Reading the interface between an antibody and a Caldimicrobium RNA-binding protein

The starting design is an antibody Fv that sits against an RNA-binding protein from Caldimicrobium, chiefly through its heavy-chain loops. All structures here are computed rather than measured, and so is every verdict on whether a replacement strengthens, weakens or maintains binding.

Target sequence: MCQAKIWVRVKGEEREVARDITQLEVKGDSLLLKTFFEAPKEIKGRIKEIDFLKGKVIIEADEFPQ

Starting design: VH: QVQLVQSGAEVKKPGSSVKVSCKASGGTISNYAISWVRQAPGQGLEWMGWILLIFNITNYAQKFQGRVIITADESSNTAYMELNSLKSEDTAVYYCAKEMGFSDGKSFTPGEGGLDIWGQGTMVTVSS VL: DIVLTQTPLSLPVSLGDQASISCRSSQSLLDSDGNTPLHWYLQKPGQSPKLLIYKASNRASGVPDRFSGSGSGTDFTLKISRVEAEDLGVYFCSQAIPNQPPTFGAGTKLELK

Predicted starting complex, target first:
């Protein structure tokens, strides 16, 4: 099982918002991200693309998470 | 050539749980998005959720959120769907199916390619 | 949720006929990338579904060229140029727009007259 890097895309601009994710759960229009040592993080958006070579998950959203 | 073989039929009482297995051959299950779809007798198809094990990504239909757990085990090359708090309306044939691979072999967009390989189905009957 | 309405629900044919099945979506299936994740499946009696057409018009591997899919936006059609006995069964359309739960049409039963 490979750890993924999470990127968010808003109107064509991409930013990495998390890495070393142990689990990603899609919950309707939100995603719940889990890491080893931090509380779960929720991001509004949808999975647009998963790049297997780079281990990169691109989430398309209306705004970047804080 | 990928094949998906599911566990056998089950008869369950209301309030119990069922766990259906889906073993892959001819491919590595962790590299596939495996969906679970059910079909009640005489009815259409209903998507329940999917898993992509390589990145531990799960996606559950809102209707089943809190009742369904989809997992997979790389060492046995098997995916699982567990449905809890069974009701008579959960009587259905449960299918696992893999999403078609990505167009360039390097990336995946959920839903883009349809479900190209299906298991044979597992009948789950829930009755008092 | 996106509702897919198939017509007809039952389609009696003779072998060799052309058959045409409609799938209408409650909203456009054109996604933000210009893709249309509208898929067609055949379920023969006692069998699991089999993918025929993906992304509205692309034949899946091993599907004969007598099957064709067309349409865009909300209106989609599956055509069979010459029905063979192995084509009998129930045809489902399905949509998988990324920010929506996937849904299926109710099915069209292709059967002999």
């Amino acid at each position: 099982m490979c750890q993924a890097k999470i990127w968010v895309r808003v109107k064509g601009e991409e930013r990495e918002v998390a890495r070393d994710i142990t689990q990603l759960e899609v919950k309707g229009d939100s995603l719940l991200l889990k890491t080893f040592f931090e509380a779960p993080k929720e991001i509004k958006g949808r999975i647009k693309e998963i790049d297997f070579l780079k281990g990169k998950v691109i989430i398309e959203a209306d705004e970047f998470p804080q | 050539q990928v094949q998906l073989v599911q566990s056998g039929a089950e008869v369950k009482k209301p309030g119990s749980s069922v766990k259906v297995s889906c073993k892959a051959s001819g491919g590595t299950i962790s590299n596939y998005a495996i969906s679970w779809v059910r079909q009640a007798p005489g009815q259409g198809l209903e998507w329940m959720g999917w898993i992509l094990l390589i990145f531990n990504i799960t996606n559950y239909a809102q209707k089943f959120q809190g009742r369904v757990i989809i997992t997979a085990d790389e060492s046995s090359n098997t995916a699982y769907m567990e449905l809890n708090s069974l009701k008579s309306e959960d009587t259905a044939v449960y299918y696992c199916a893999k999403e078609m691979g990505f167009s360039d072999g390097k990336s995946f967009t959920p839903g883009e390619g349809g479900l190209d390989i299906w298991g044979q189905g597992t009948m789950v009957t829930v009755s008092s | 949720d996106i509702v897919l309405t198939q017509t007809p629900l039952s389609l009696p044919v003779s072998l060799g006929d052309q058959a045409s099945i409609s799938c209408r979506s409650s909203q456009s299936l054109l996604d933000s990338d210009g893709n249309t994740p509208l898929h067609w499946y055949l379920q023969k009696p006692g069998q699991s579904p089999k993918l025929l057409i993906y992304k509205a018009s692309n034949r899946a591997s091993g599907v004969p060229d007598r099957f064709s899919g067309s349409g865009s936006g909300t209106d989609f059609t599956l055509k069979i140029s010459r029905v063979e006995a192995e084509d009998l069964g129930v045809y489902f359309c399905s949509q998988a727009i990324p920010n929506q739960p996937p849904t299926f049409g109710a099915g069209t039963k292709l059967e002999l007259k």

Numbering is sequential along each chain, and residues not marked heavy or light belong to the target. Heavy CDR-H2 pairs backbone to backbone with the strand carrying Leu24 and Val26, while CDR-H3 runs along Ile47 to Phe52. The light chain meets Arg46 and Lys48. Each mutant is made from, and compared with, the best design so far, called the reference.

Does heavy asparagine 56 to leucine undermine what the reference does well? No, it is predicted to keep pace, and the reference stays. This CDR-H2 position loses its hydrogen bond to the Thr22 backbone but still touches Met1 and Gln23 and pairs with Leu24. The lost bond seems dispensable.

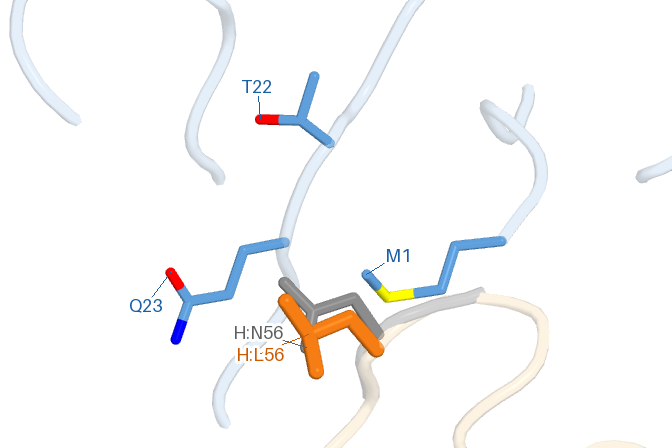
Heavy asparagine 56 to leucine near Met1, Thr22 and Gln23, with the old side chain gray, the new one orange and target residues blue. Only one of the repeated predictions is pictured each time, with dashes for its possible hydrogen bonds; the text follows the consensus of the predictions, so the two can differ.

How do heavy threonine 58 to aspartate and heavy phenylalanine 108 to glycine alter the interaction? It is predicted to be greatly diminished, with no reliable placement of the antibody. Heavy Thr58 makes backbone bonds with Leu24 and Val26, and heavy Phe108 bonds to and rests against Ile50. Aspartate favors strands poorly and glycine removes the ring, so either could be responsible.

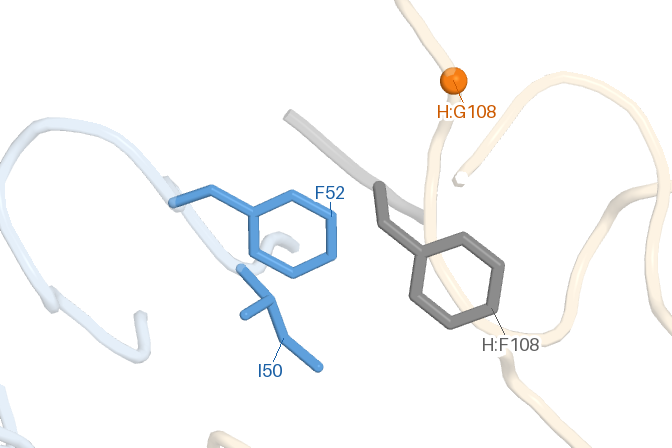
Heavy phenylalanine 108 to glycine, laid onto the reference's pose, with Ile50 and Phe52.

How does a mutant with heavy phenylalanine 55 to leucine and light serine 32 to tyrosine bind? Far more weakly than the reference, by prediction, and its position is uncertain. The heavy Phe55 ring nestles among Cys2, Ala4, Ile50, Phe52 and Gly55, while light Ser32 hydrogen-bonds to Arg46 and Lys48. Leucine may underfill the first site, or tyrosine may crowd the second.

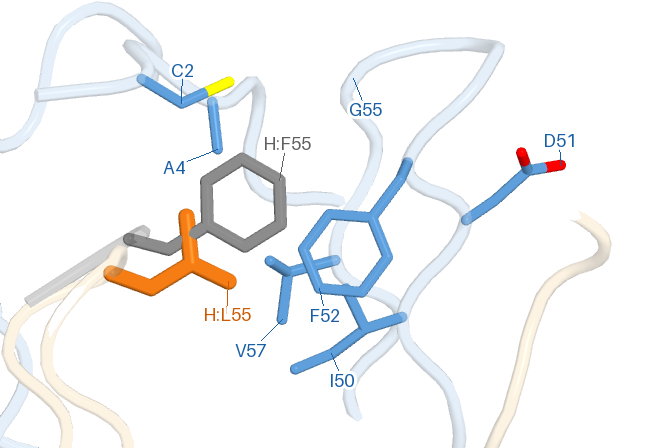
Heavy phenylalanine 55 to leucine among target residues including Cys2, Ala4, Ile50 and Phe52.

Does heavy isoleucine 57 to valine undermine the reference? Yes, severely in the prediction, which finds no dependable binding arrangement. Heavy Ile57 lies against Leu24, between residues that pair with the target's strand. Valine is only one carbon smaller, suggesting that the fit here is exacting.

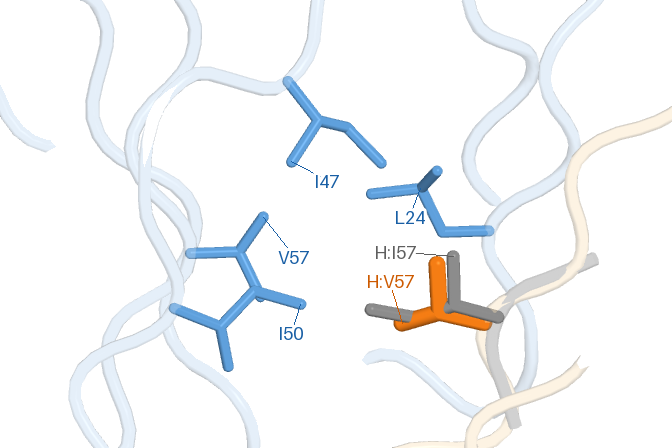
Heavy isoleucine 57 to valine beside Leu24, Ile47, Ile50 and Val57.

What do heavy lysine 106 to tryptophan and heavy glycine 114 to alanine do to the interaction? They are predicted to diminish it sharply, leaving no credible docked structure. Heavy Lys106 touches Leu53 and makes a backbone bond with Phe52, whereas heavy Gly114 has no lasting target contact. A bulky ring or a less flexible backbone might distort CDR-H3.

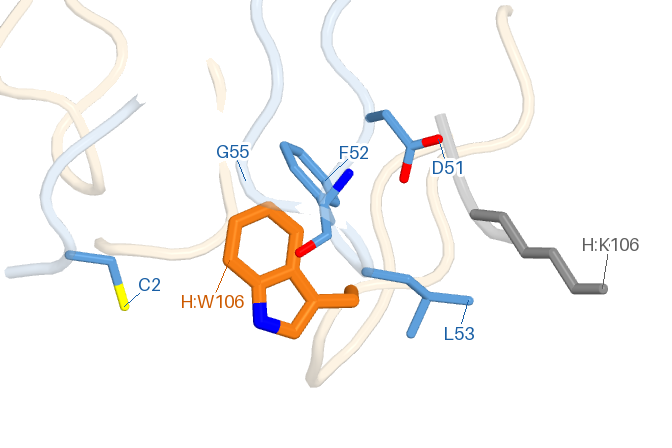
Heavy lysine 106 to tryptophan, laid onto the reference's pose, near Asp51, Phe52 and Leu53.

How does a mutant with heavy asparagine 31 to threonine and heavy threonine 58 to isoleucine bind? It is predicted to bind more tightly and becomes the reference. Heavy position 31, in CDR-H1, only grazes Phe52 before and after. Heavy Ile58 keeps the backbone bonds to Leu24 and Val26 and adds packing against Gln23. Isoleucine suits strands and offers more nonpolar surface, a plausible explanation, though neither replacement is tested alone.

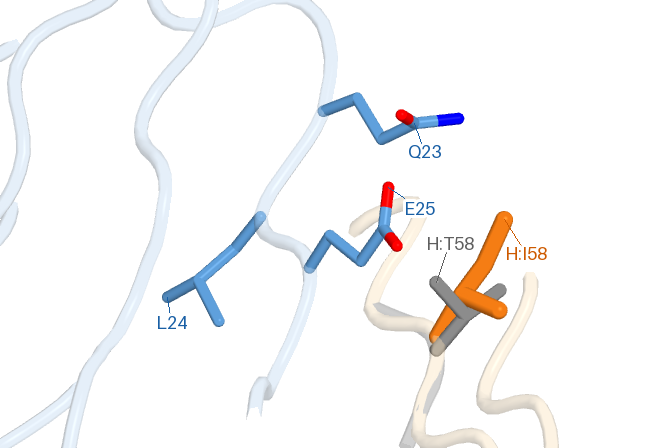
Heavy threonine 58 to isoleucine alongside Gln23, Leu24 and Glu25.

Does heavy phenylalanine 55 to leucine, by itself, undermine this reference? Yes, predicted binding is weaker. Leucine still reaches Cys2 but gives up Ala4, Ile50, Phe52 and Gly55, and neighboring heavy Ile54 loses Cys2. This largely nonpolar patch appears to need the breadth of the ring.

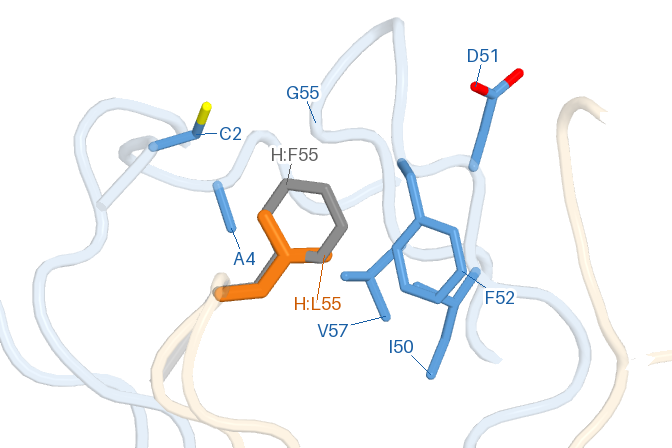
Heavy phenylalanine 55 to leucine, shown with Cys2, Ala4, Ile50, Phe52 and Gly55.

How does heavy isoleucine 57 to leucine alter the interaction? The prediction has it greatly diminished, with no trustworthy pose. In this reference, heavy Ile57 touches Leu24, Ile47 and Ile50. Leucine has the same size but branches elsewhere, while the earlier valine branches alike but is shorter, so both length and shape probably matter.

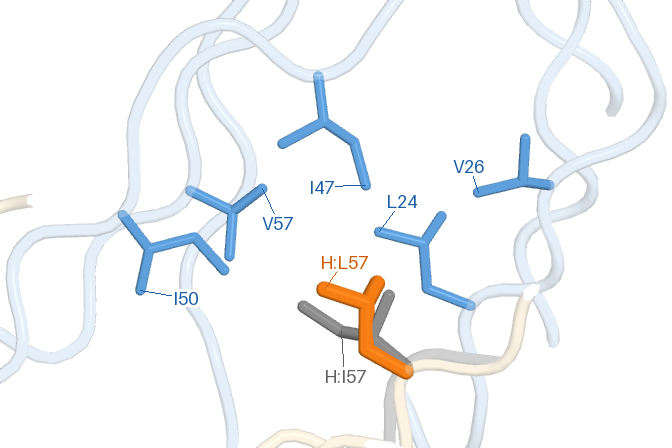
Heavy isoleucine 57 to leucine among Leu24, Val26, Ile47, Ile50 and Val57.

How does the light aspartate 33 to tryptophan mutant bind? More tightly, according to the prediction, and it takes over as the reference. This CDR-L1 position trades a salt bridge with Lys48 for packing against Arg46, Ile47, Lys48 and Glu60, plus a hydrogen bond to Glu60. Nearby, heavy Thr109 gains packing with Lys48, heavy Pro110 with Ile50, and light Asn99 with Asp29. Long charged side chains have nonpolar stems, and covering them with an indole ring seems worth more than the ion pair.

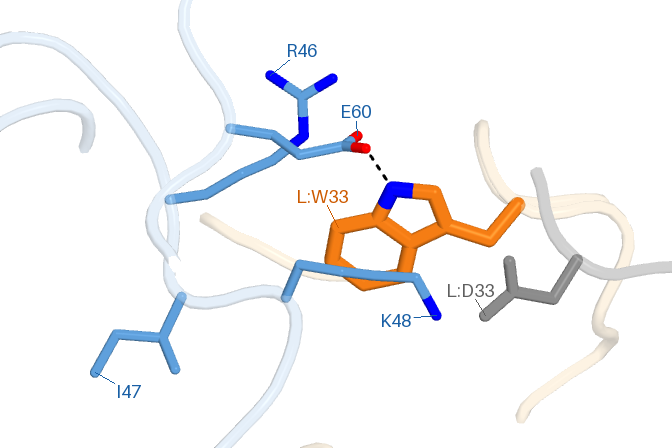
Light aspartate 33 to tryptophan with Arg46, Ile47, Lys48 and Glu60.

Do heavy proline 110 to methionine and light proline 98 to glycine undermine the reference? Yes, the predicted loss is large. Heavy position 110 keeps Ile50 but loses Ile47, while light position 98, in CDR-L3, only brushes Arg46 either way. Other contacts shift: heavy Leu52 leaves Phe52, heavy Ile57 swaps Ile50 for Ile47, heavy Phe55 gains Val57, and heavy Ser107 loses its hydrogen bond to Glu49. Removing either proline could loosen a loop.

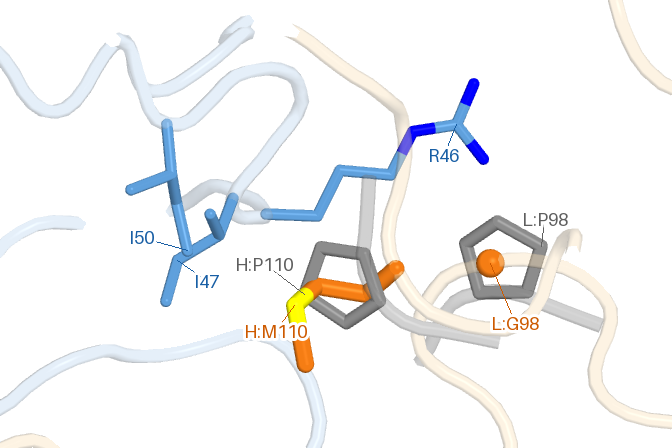
Heavy proline 110 to methionine and light proline 98 to glycine, with Arg46, Ile47 and Ile50.

What happens to the interaction with heavy phenylalanine 55 to leucine and heavy proline 110 to glycine? It is predicted to be much diminished, and no convincing complex emerges. Both original rings touch Ile50, and the proline also meets Ile47. The leucine was unfavorable alone, and glycine may add to the damage by removing packing and rigidity.

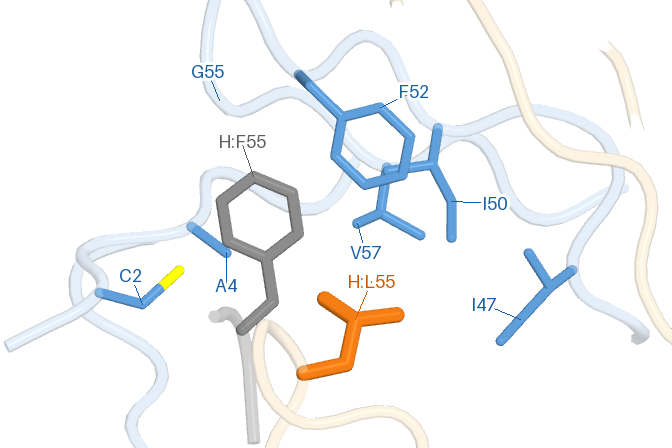
Heavy phenylalanine 55 to leucine amid target residues including Cys2, Ile47, Ile50 and Phe52.

How does a mutant with heavy serine 107 to threonine and light tryptophan 33 to aspartate bind? It is expected to bind more weakly than the reference. Heavy Thr107 keeps Asp51 but loses Glu49. Light Asp33 restores the Lys48 salt bridge while giving up Arg46, Ile47 and Glu60, and heavy Thr109 and Pro110 lose the packing they had gained. This fits the earlier advantage of tryptophan, although threonine may contribute.

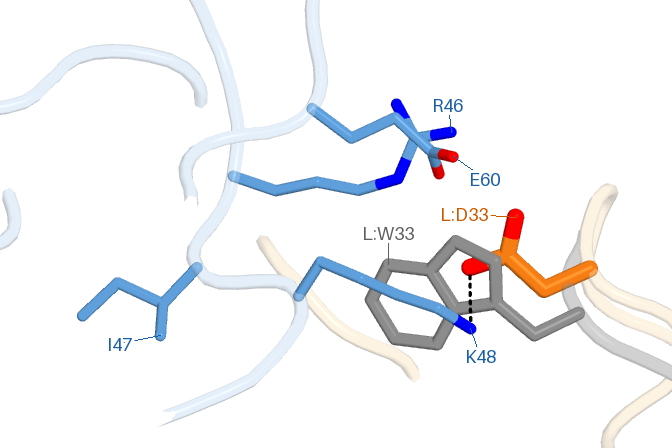
Light tryptophan 33 to aspartate facing Arg46, Ile47, Lys48 and Glu60.

Does heavy leucine 52 to threonine undermine the reference? Yes, predicted binding falls steeply. In CDR-H2, leucine presses against Ile50 and Phe52, whereas threonine just skims Ile50. A new contact between light Asn99 and Gly28 does not compensate. Threonine is probably too short and polar for this hydrophobic surface.

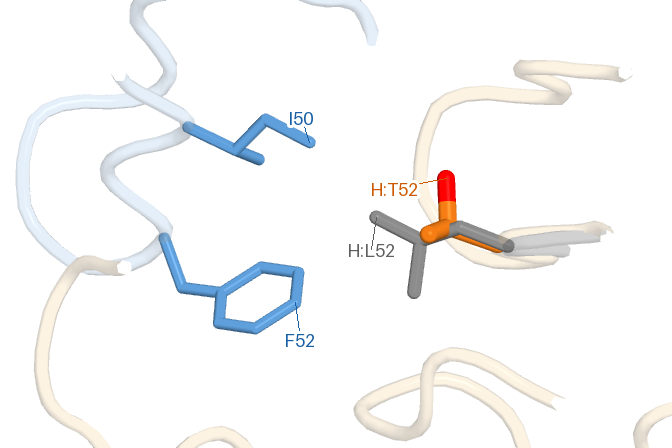
Heavy leucine 52 to threonine next to Ile50 and Phe52.

How do heavy isoleucine 54 to methionine and heavy phenylalanine 108 to tyrosine alter the interaction? It is predicted to be enhanced, making this mutant the reference. Both positions stay against Phe52, and heavy Tyr108 retains the backbone bond to Ile50 but no longer packs against it. Heavy Thr31 settles onto Phe52, heavy Tyr60 meets Glu25, heavy Ile57 exchanges Ile50 for Ile47, and heavy Ser107 loses its Glu49 bond. Fuller coverage of Phe52 may help, but these mixed changes do not clearly explain the gain or credit either replacement.

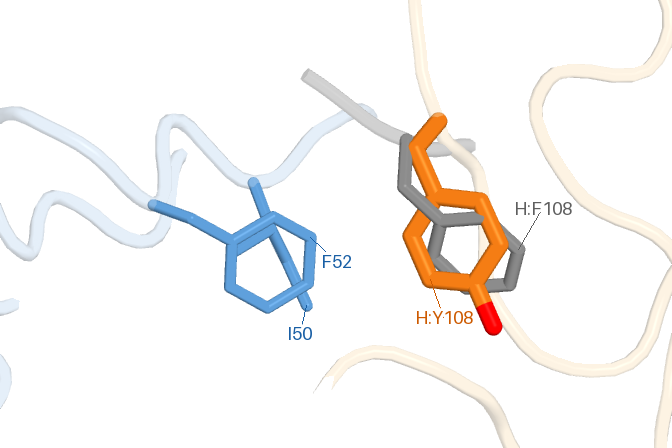
Heavy phenylalanine 108 to tyrosine with Ile50 and Phe52.

How does the light serine 32 to aspartate mutant bind? About as the reference does, in the prediction, so it is not carried forward. Serine by now scarcely reaches Arg46, while aspartate forms a salt bridge with it. The cost of pulling both charges away from water may cancel the attraction.

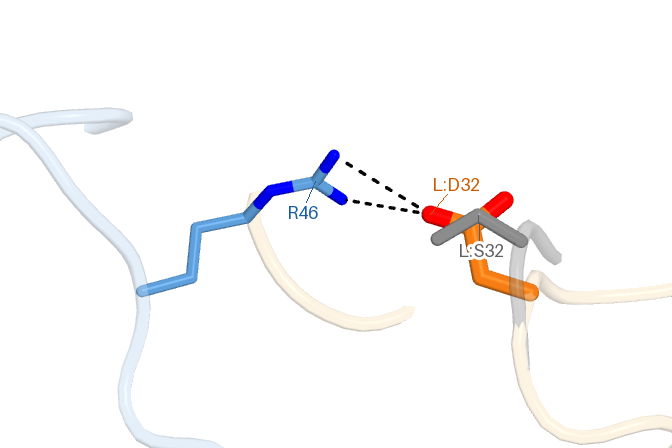
Light serine 32 to aspartate beside Arg46.

The best design overall carries heavy Thr31, Met54, Ile58 and Tyr108 with light Trp33. It is predicted to bind far better than the starting design, through a confidently modelled interface.

Final design: VH: QVQLVQSGAEVKKPGSSVKVSCKASGGTISTYAISWVRQAPGQGLEWMGWILLMFNIINYAQKFQGRVIITADESSNTAYMELNSLKSEDTAVYYCAKEMGFSDGKSYTPGEGGLDIWGQGTMVTVSS VL: DIVLTQTPLSLPVSLGDQASISCRSSQSLLDSWGNTPLHWYLQKPGQSPKLLIYKASNRASGVPDRFSGSGSGTDFTLKISRVEAEDLGVYFCSQAIPNQPPTFGAGTKLELK

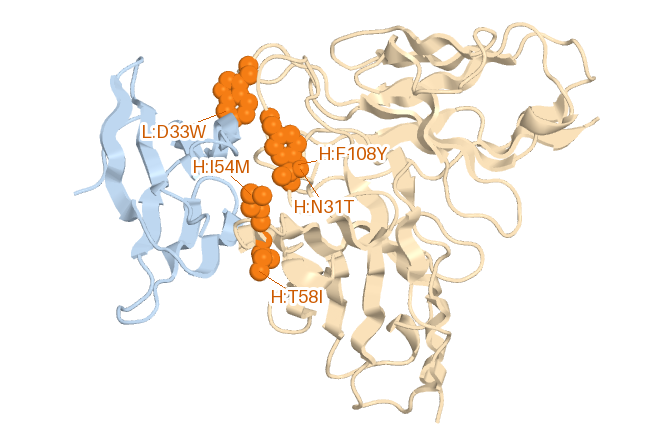
The whole final complex, with the target pale blue, the binder pale orange and side chains that differ from the start as orange spheres.

What does this target want from a binder? The predictions favor snug nonpolar packing around Leu24, Ile47, Ile50 and Phe52, supplied by leucine at heavy 52, phenylalanine at heavy 55 and isoleucine specifically at heavy 57. Backbone pairing frames that core, from heavy 56 and 58 to Leu24 and Val26, and from heavy 108 to Ile50. Tryptophan at light 33 is favored over aspartate for covering Arg46, Lys48 and Glu60. Isoleucine at heavy 58, an aromatic ring at heavy 108 and proline at heavy 110 look worth keeping, though that evidence comes from paired replacements.

The predictions argue against shrinking or reshaping the core side chains and, less certainly, against adding glycines or removing prolines in the contacting loops. Heavy 56 tolerates leucine and light 32 tolerates aspartate, but a new salt bridge at that edge brings no predicted gain.